Target, the L,D-TPase catalytic domain-containing protein from Alphaproteobacteria: MDIMVHGHGRLIWDGQDYECRLGRSGLMLDKREGDGATPIGVWPVRAVLYRPDRVARPETALPVRPIDADDGWCDDPAHGDYNRPVRLPHPASCEKMWRDDHLYDVVVVLGHNDAPPVAGLGSAIFLHVADPDGKPTQGCIALALPDLLTMLKTCRPGDRLVVVALPEQG
Binder, the 77-residue starting minibinder: QPPSYENMSEEELYEVMREQFIQIARYYARKAREAKKSDDGDGDGYNERRARFYARQLKQVLEPLEEIDRALERKQQ

The target site is a strand surface edged by loops. Its middle is greasy, with target residues Met4, Val162 and Val164 near Trp43. Around that lie the histidines His6 and His8, a charged patch at Asp2 and Arg160, and loops around Leu29-Asp30, Asn113-Leu121 and Ala165-Glu168. The binder covers it with an N-terminal loop and two helices. Structures and outcomes here all come from computation, not measurement, so real binding may differ.

The first variant carried Y5L, Y46I, R56I and E67Q. The predicted effect was strongly negative, so the incumbent stayed. On the binder, Tyr46 had packed on target Val118 and Ala119 and hydrogen-bonded to Ala119's backbone, while Arg56 had reached the backbone of Ala115 and Pro116. Ile46 held nothing steadily and Ile56 only grazed Ala115. Gln67 also lost Glu67's salt bridge with target Arg160. A likely reason is that aliphatic side chains can't replace those hydrogen bonds, though the four swaps weren't separated.

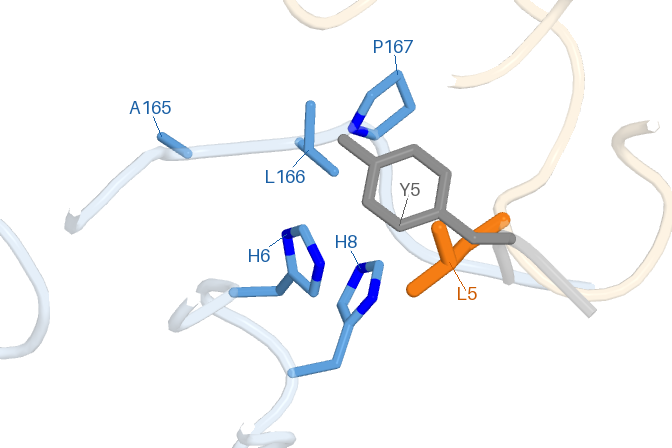
Y5L near target residues His6, His8 and Leu166, with the old side chain gray, the new one orange and the target blue. In every panel, a dashed line is a polar contact in that particular model; a bond that most other predictions lack is treated as absent in the text.

Next came Q20F, Q57Y and P64Q, all on the helices. Again the predicted effect was strongly negative, and the incumbent was kept. Binder Gln20 had packed on target Val164 and hydrogen-bonded to the backbone of Ala165; Gln57 had covered Trp43 and Pro64 had sat on Arg160. The model gave no trustworthy placement for this variant, so its new contacts can't explain the result. Phe20 would, however, lack the polar group that Gln20 used.

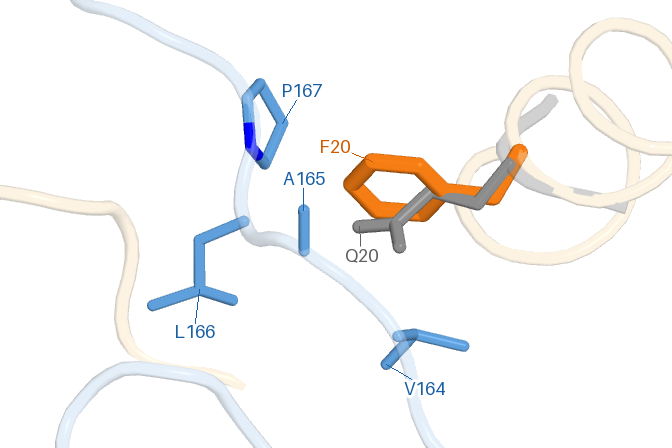
Q20F beside target residues Val164, Ala165, Leu166 and Pro167.

I24V, Y27N and Q57M were then tried together. The predicted effect was neutral, and the swaps weren't carried forward. Val24 kept target Ile40 but lost Leu29; Asn27 kept Leu29 but lost its packing and hydrogen bond with Asp30. Met57 still covered Trp43. Binder Lys31 picked up a salt bridge with Asp30, which may have offset some of the loss.

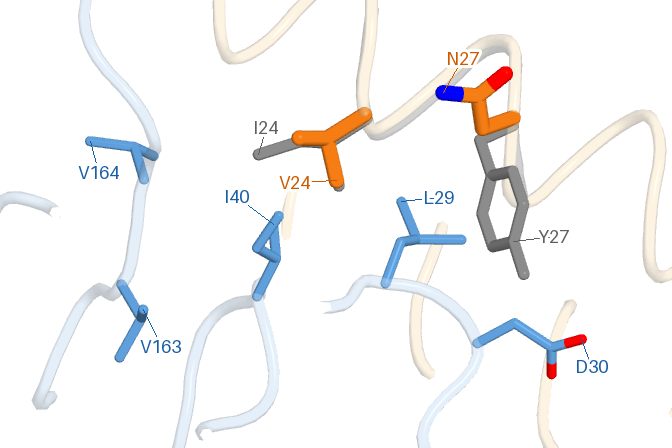
I24V and Y27N near target residues Leu29, Asp30 and Ile40.

Another variant combined Y5H, F21W, R56L and Q57T. Its predicted effect was strongly negative, leaving the incumbent in place. Before the swaps, binder Phe21 packed on target Val162, Tyr5 on His6 and Leu166, and Gln57 on Trp43, while Arg56 held loop backbone. The variant's placement was too uncertain to read, so the contacts can't say which swap hurt. Leu56 does lack the polar group behind Arg56's hydrogen bonds.

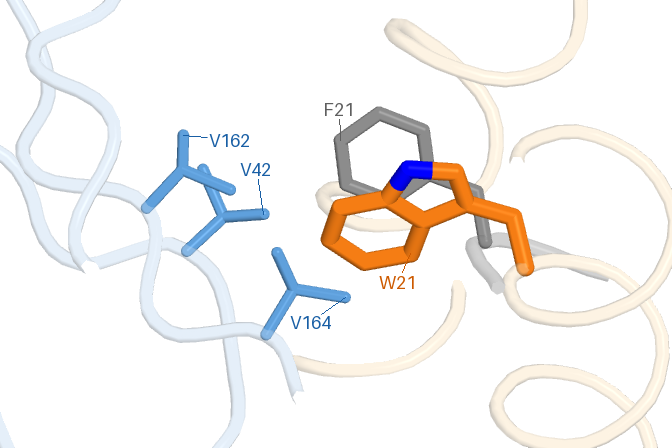
F21W near target residues Val42, Val162 and Val164.

F53M, Y54D and Q57A followed on helix 2. The predicted effect was strongly negative, and nothing was adopted. Phe53 had filled a spot against target Asn113, Val118 and Leu121, and Gln57 had packed on Trp43; Tyr54 had made only marginal contact. With no reliable pose for the variant, the cause stays open. Asp54 would have brought negative charge near target Asp30, which is one plausible problem.

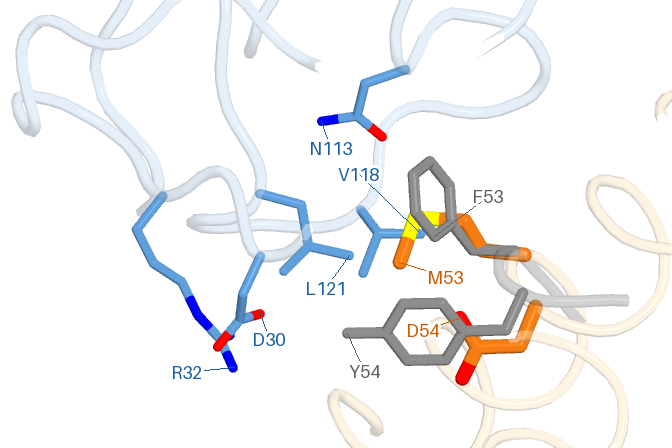
F53M and Y54D, with the variant laid onto the earlier design's pose, near target residues Asp30, Asn113, Val118 and Leu121.

The next pair was P2Y and Y27F. The predicted effect was positive, and this variant became the incumbent. In the loop, Pro2 had packed on target His8; Tyr2 instead packed on Asp2 and Met4 and hydrogen-bonded to Asp2. Phe27 kept the packing on Leu29 and Asp30 without the old hydrogen bond, and Lys31 gained a salt bridge with Asp30. The larger, partly polar Tyr2 probably helped, but the two swaps came together.

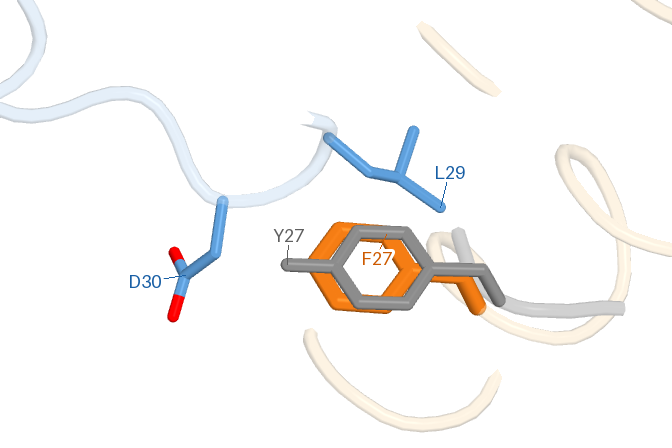
Y27F against target residues Leu29 and Asp30.

To that design were added E6R, L13Y and P64L. The predicted effect was positive once more, and the result took over as the incumbent. Leu13 had touched nothing steadily, whereas Tyr13 packed on target His6 and hydrogen-bonded to it. Leu64 lay lightly over Asp2, Val42, Arg160 and Val162, replacing Pro64's packing on Arg160. Arg6 made no steady contact. Tyr13's aromatic ring and hydroxyl suit a histidine, a reasonable but unisolated explanation.

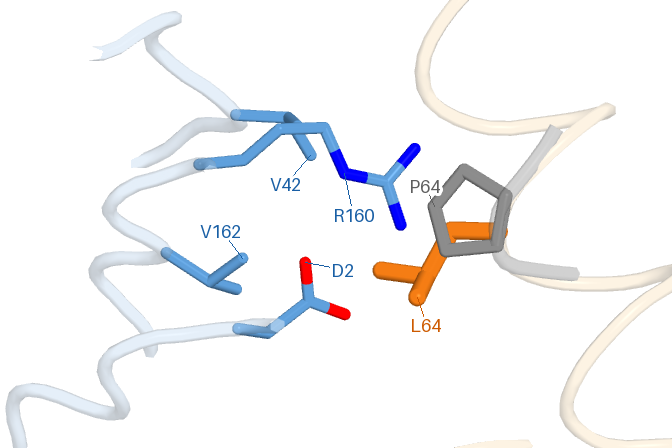
P64L near target residues Asp2, Val42, Arg160 and Val162.

P3Y, Y13L, M17F and E67Y were tested next. The predicted effect was negative, so the incumbent held. Leu13 moved its packing to target Ile12 and lost the hydrogen bond to His6, and Tyr67 gave up the salt bridge with Arg160. Phe17 actually touched more of the target than Met17 had, adding His6 and Pro167, while Tyr3 found no partner. Losing two polar contacts may have outweighed the extra packing.

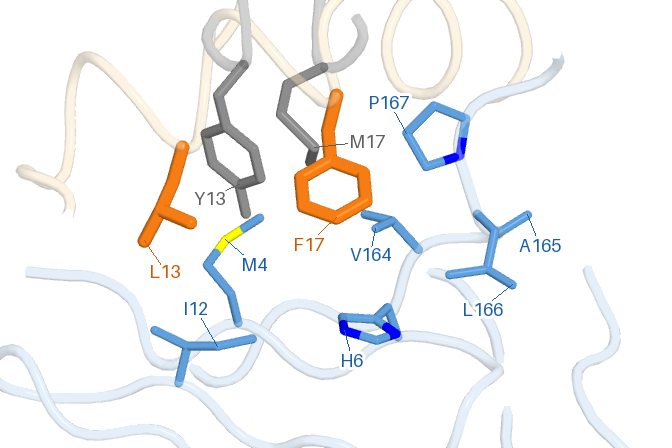
Y13L and M17F near target residues Met4, His6, Ile12 and Val164.

Then came P3A, S4D, V16A and K75L. The predicted effect was positive, and the variant became the incumbent. Ala3 packed on target Leu166 and paired with it backbone to backbone, where Pro3 had held nothing. Asp4 packed on His8, Tyr2 now reached Gly7 and Ala165, and Tyr5 added His8. Ala16 gave up Val16's packing on Pro167, and residue 75 had no steady target contact before or after. Proline has no backbone N-H, so its removal may have eased the pairing.

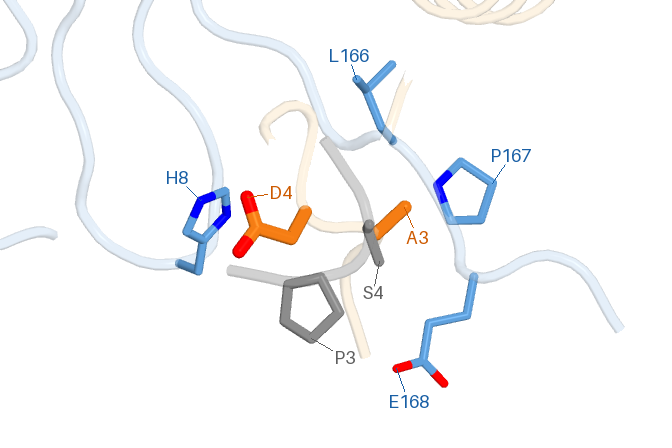
P3A and S4D, with the old binder laid onto the new pose, near target residues His8 and Leu166.

Y5P, Y28F and Q60A made up the following variant. The predicted effect was neutral, and the incumbent was retained. Pro5 still packed on target His6, Arg10 and Ile12, but lost His8 and the hydrogen bond to Asp17. Phe28 stayed on Leu29 without Tyr28's hydrogen bond to Ile40's backbone, and Ala60 still met Val42. Retained packing may explain why so little changed.

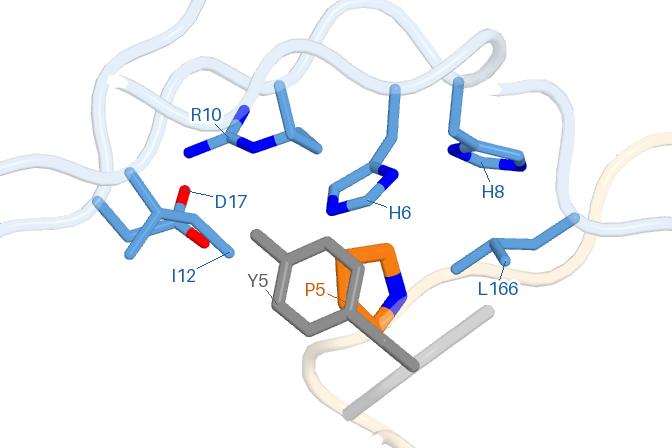
Y5P near target residues His6, His8, Arg10, Ile12 and Asp17.

F27L, Y46R, L64M and E67L were introduced together. The predicted effect was strongly negative, and all four were dropped. Arg46 lost Tyr46's packing on target Val118 and Ala119 and its backbone hydrogen bond, and Leu67 lost the salt bridge with Arg160. Met64 moved from Val42 and Val162 to Met4, and Leu27 kept only Leu29. The missing polar contacts at 46 and 67 are plausible causes, though not separable.

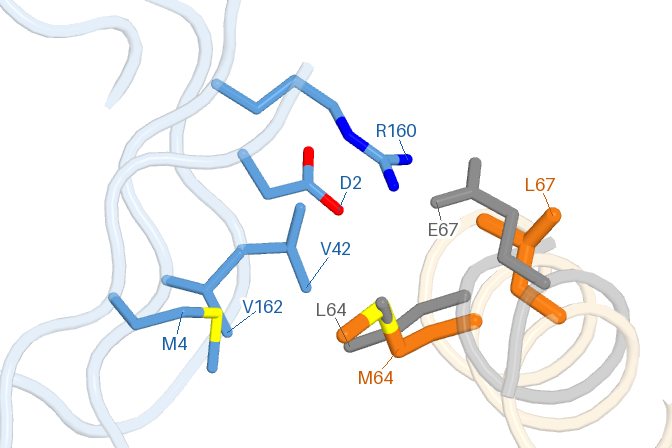
L64M and E67L near target residues Asp2, Met4, Arg160 and Val162.

Another variant held Y13I, R50F and L64E. Here too the predicted effect was strongly negative, with no change of incumbent. Ile13 lost every steady contact, including the hydrogen bond to target His6. Glu64 gained a salt bridge with Arg160, but gave up Val42 and Val162 and sat close to Asp2, a like charge. Phe50 added packing on Val118 and Leu121. The new salt bridge evidently didn't rescue the group.

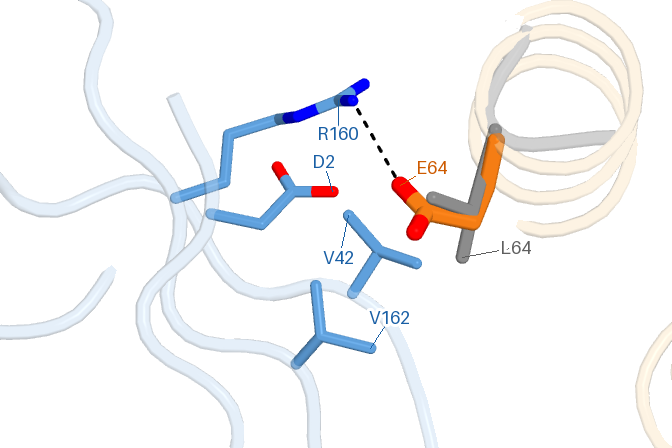
L64E near target residues Asp2, Val42, Arg160 and Val162.

K31E, R49E, R50A and Y54H changed the polar edge. The predicted effect was neutral, and the incumbent remained. Glu31 lost Lys31's salt bridge with target Asp30, while positions 49, 50 and 54 made only marginal contacts before and after. This edge may contribute little overall, but offsetting effects can't be ruled out.

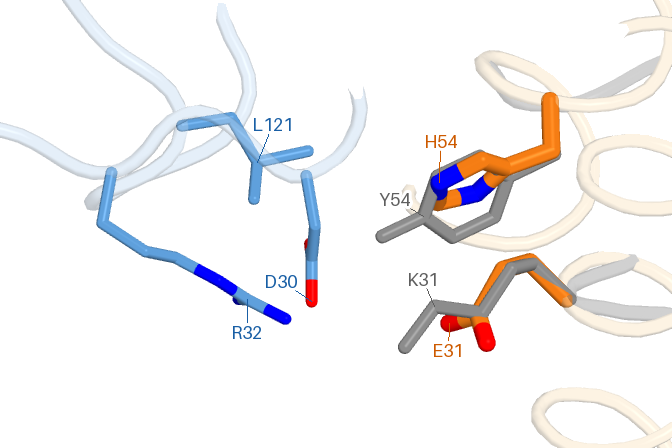
K31E and Y54H near target residues Asp30, Arg32 and Leu121.

Q1N and M17L came next. The predicted effect was neutral, so neither was taken up. Asn1 touched target Glu168 more lightly than Gln1 had, while Leu17 kept Met17's packing on Met4. Leucine and methionine are both greasy and similar in size, which fits the small change.

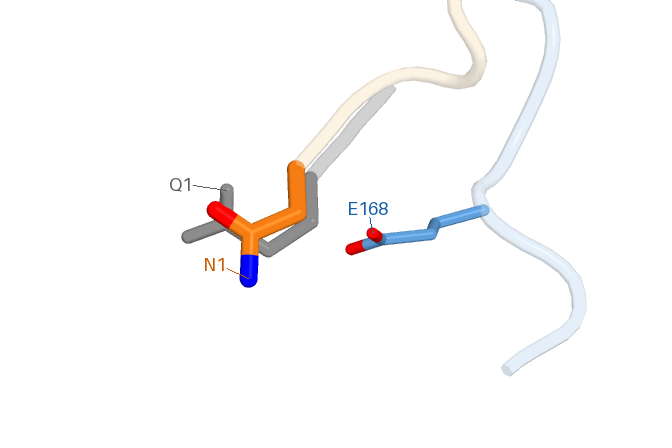
Q1N beside target residue Glu168.

Y13L, Q20W, F21H and F27A were tried on helix 1. The predicted effect was strongly negative, and the incumbent stood. Leu13, His21 and Ala27 were all reduced to marginal contacts, losing firm packing on target His6, on Val162 and Val164, and on Leu29 and Asp30. Trp20 still packed on Val164 and Pro167. Lost aromatic packing is the likeliest explanation.

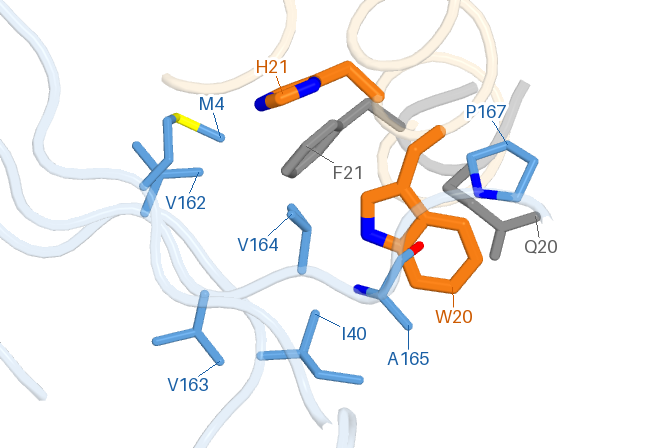
Q20W and F21H near target residues Met4, Val162, Val164 and Pro167.

In the N-terminal loop, Y2N, D4G and Y5S were combined. The predicted effect was negative, and the swaps were rejected. Asn2 and Gly4 held nothing steadily, and Ser5 lost target His6, His8, Arg10, Ile12 and the hydrogen bond to Asp17. Ala3's pairing with Leu166 vanished too. The smaller side chains probably left too little to anchor the loop.

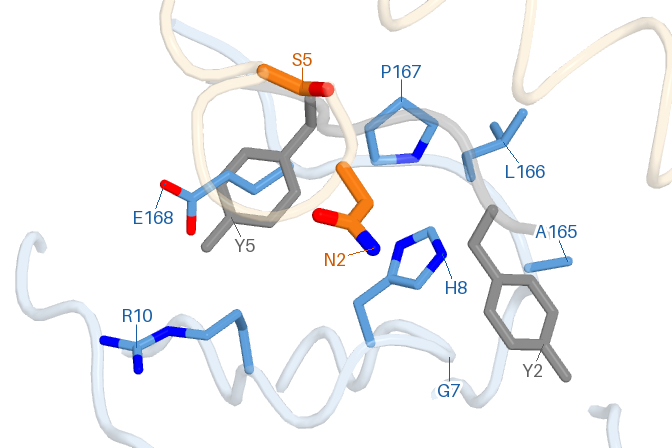
Y2N and Y5S near target residues Gly7, His8, Arg10 and Ala165.

Y2N returned alongside Y5L and Q57Y. The predicted effect was negative, and the incumbent was unchanged. Asn2 and Leu5 only skimmed the target, and Ala3 again lost Leu166. Tyr57 kept Trp43 and added a hydrogen bond to Asn113's backbone, a gain that didn't offset the rest. Weaker loop anchoring is again the likely reason.

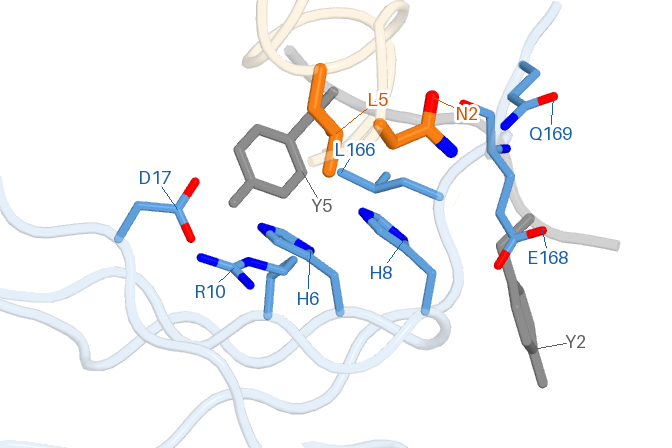
Y2N and Y5L near target residues His6, His8, Arg10 and Asp17.

D4H, F21M and I24F formed another variant. The predicted effect was negative, and it wasn't adopted. His4 lost target His8, and Met21 merely grazed Val164 where Phe21 had packed on both Val162 and Val164. Phe24 kept Leu29 and Ile40 and added Val164. That extra packing didn't compensate, perhaps because the ring at 21 was gone.

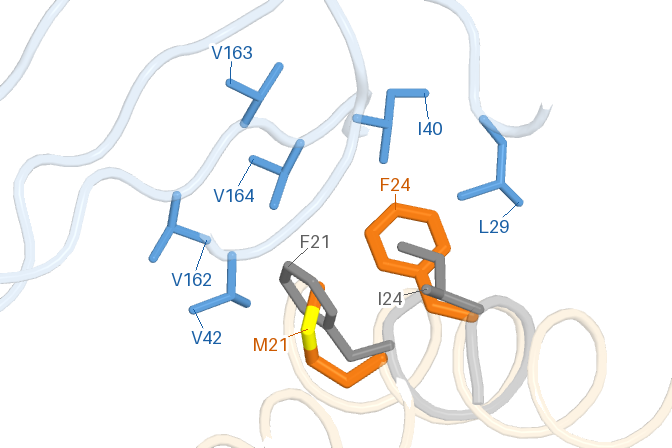
F21M and I24F near target residues Leu29, Ile40, Val162 and Val164.

The best design overall was therefore the one that gained P3A, S4D, V16A and K75L on top of the two earlier improvements. Against the starting binder, its predicted effect was strongly positive.

Final binder: QYADYRNMSEEEYYEAMREQFIQIARFYARKAREAKKSDDGDGDGYNERRARFYARQLKQVLELLEEIDRALERLQQ

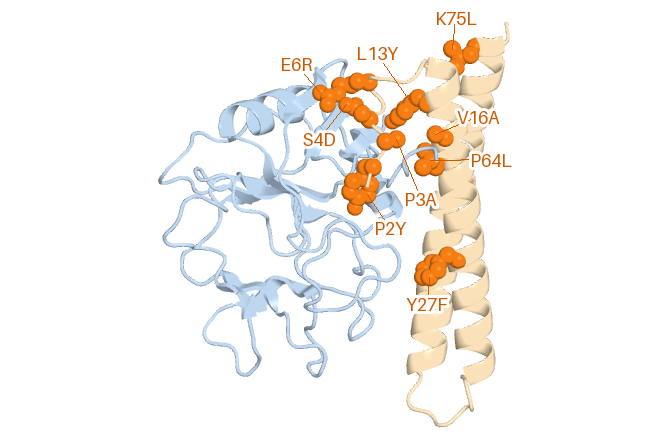
The whole final complex, target pale blue and binder pale orange, with side chains that differ from the start as orange spheres.

Overall, the predictions favor a binder that anchors its N-terminal loop and keeps greasy helix faces over the strands. In the loop, they favor Tyr2, a small Ala3 able to pair with target Leu166, and Asp4 by His8. Tyr5 makes many contacts, but Pro5 was tolerated, so bulk there may matter more than the hydroxyl.

On helix 1, Tyr13 suits His6, Phe21 suits Val162 and Val164, and Gln20 looks safer than a large aromatic. Position 17 accepts Met or Leu against Met4. Position 24 wants an aliphatic side chain for Ile40, and Phe27 fits Leu29, though Asn27 was tolerated in the starting design. On helix 2, the predictions favor Tyr46 and Arg56 for the loop backbone, Phe53 for Val118 and Leu121, Leu64 for Val42 and Val162, and an acid at 67 for Arg160. Position 57 should cover Trp43; Gln and Met both managed it.

What to avoid is trimming the loop tyrosines to small polar residues, swapping Tyr46 or Arg56 for side chains that lose their hydrogen bonds, or placing an acid at 64 beside Asp2. Every variant mixed several swaps, so these are leanings for each position, not isolated effects.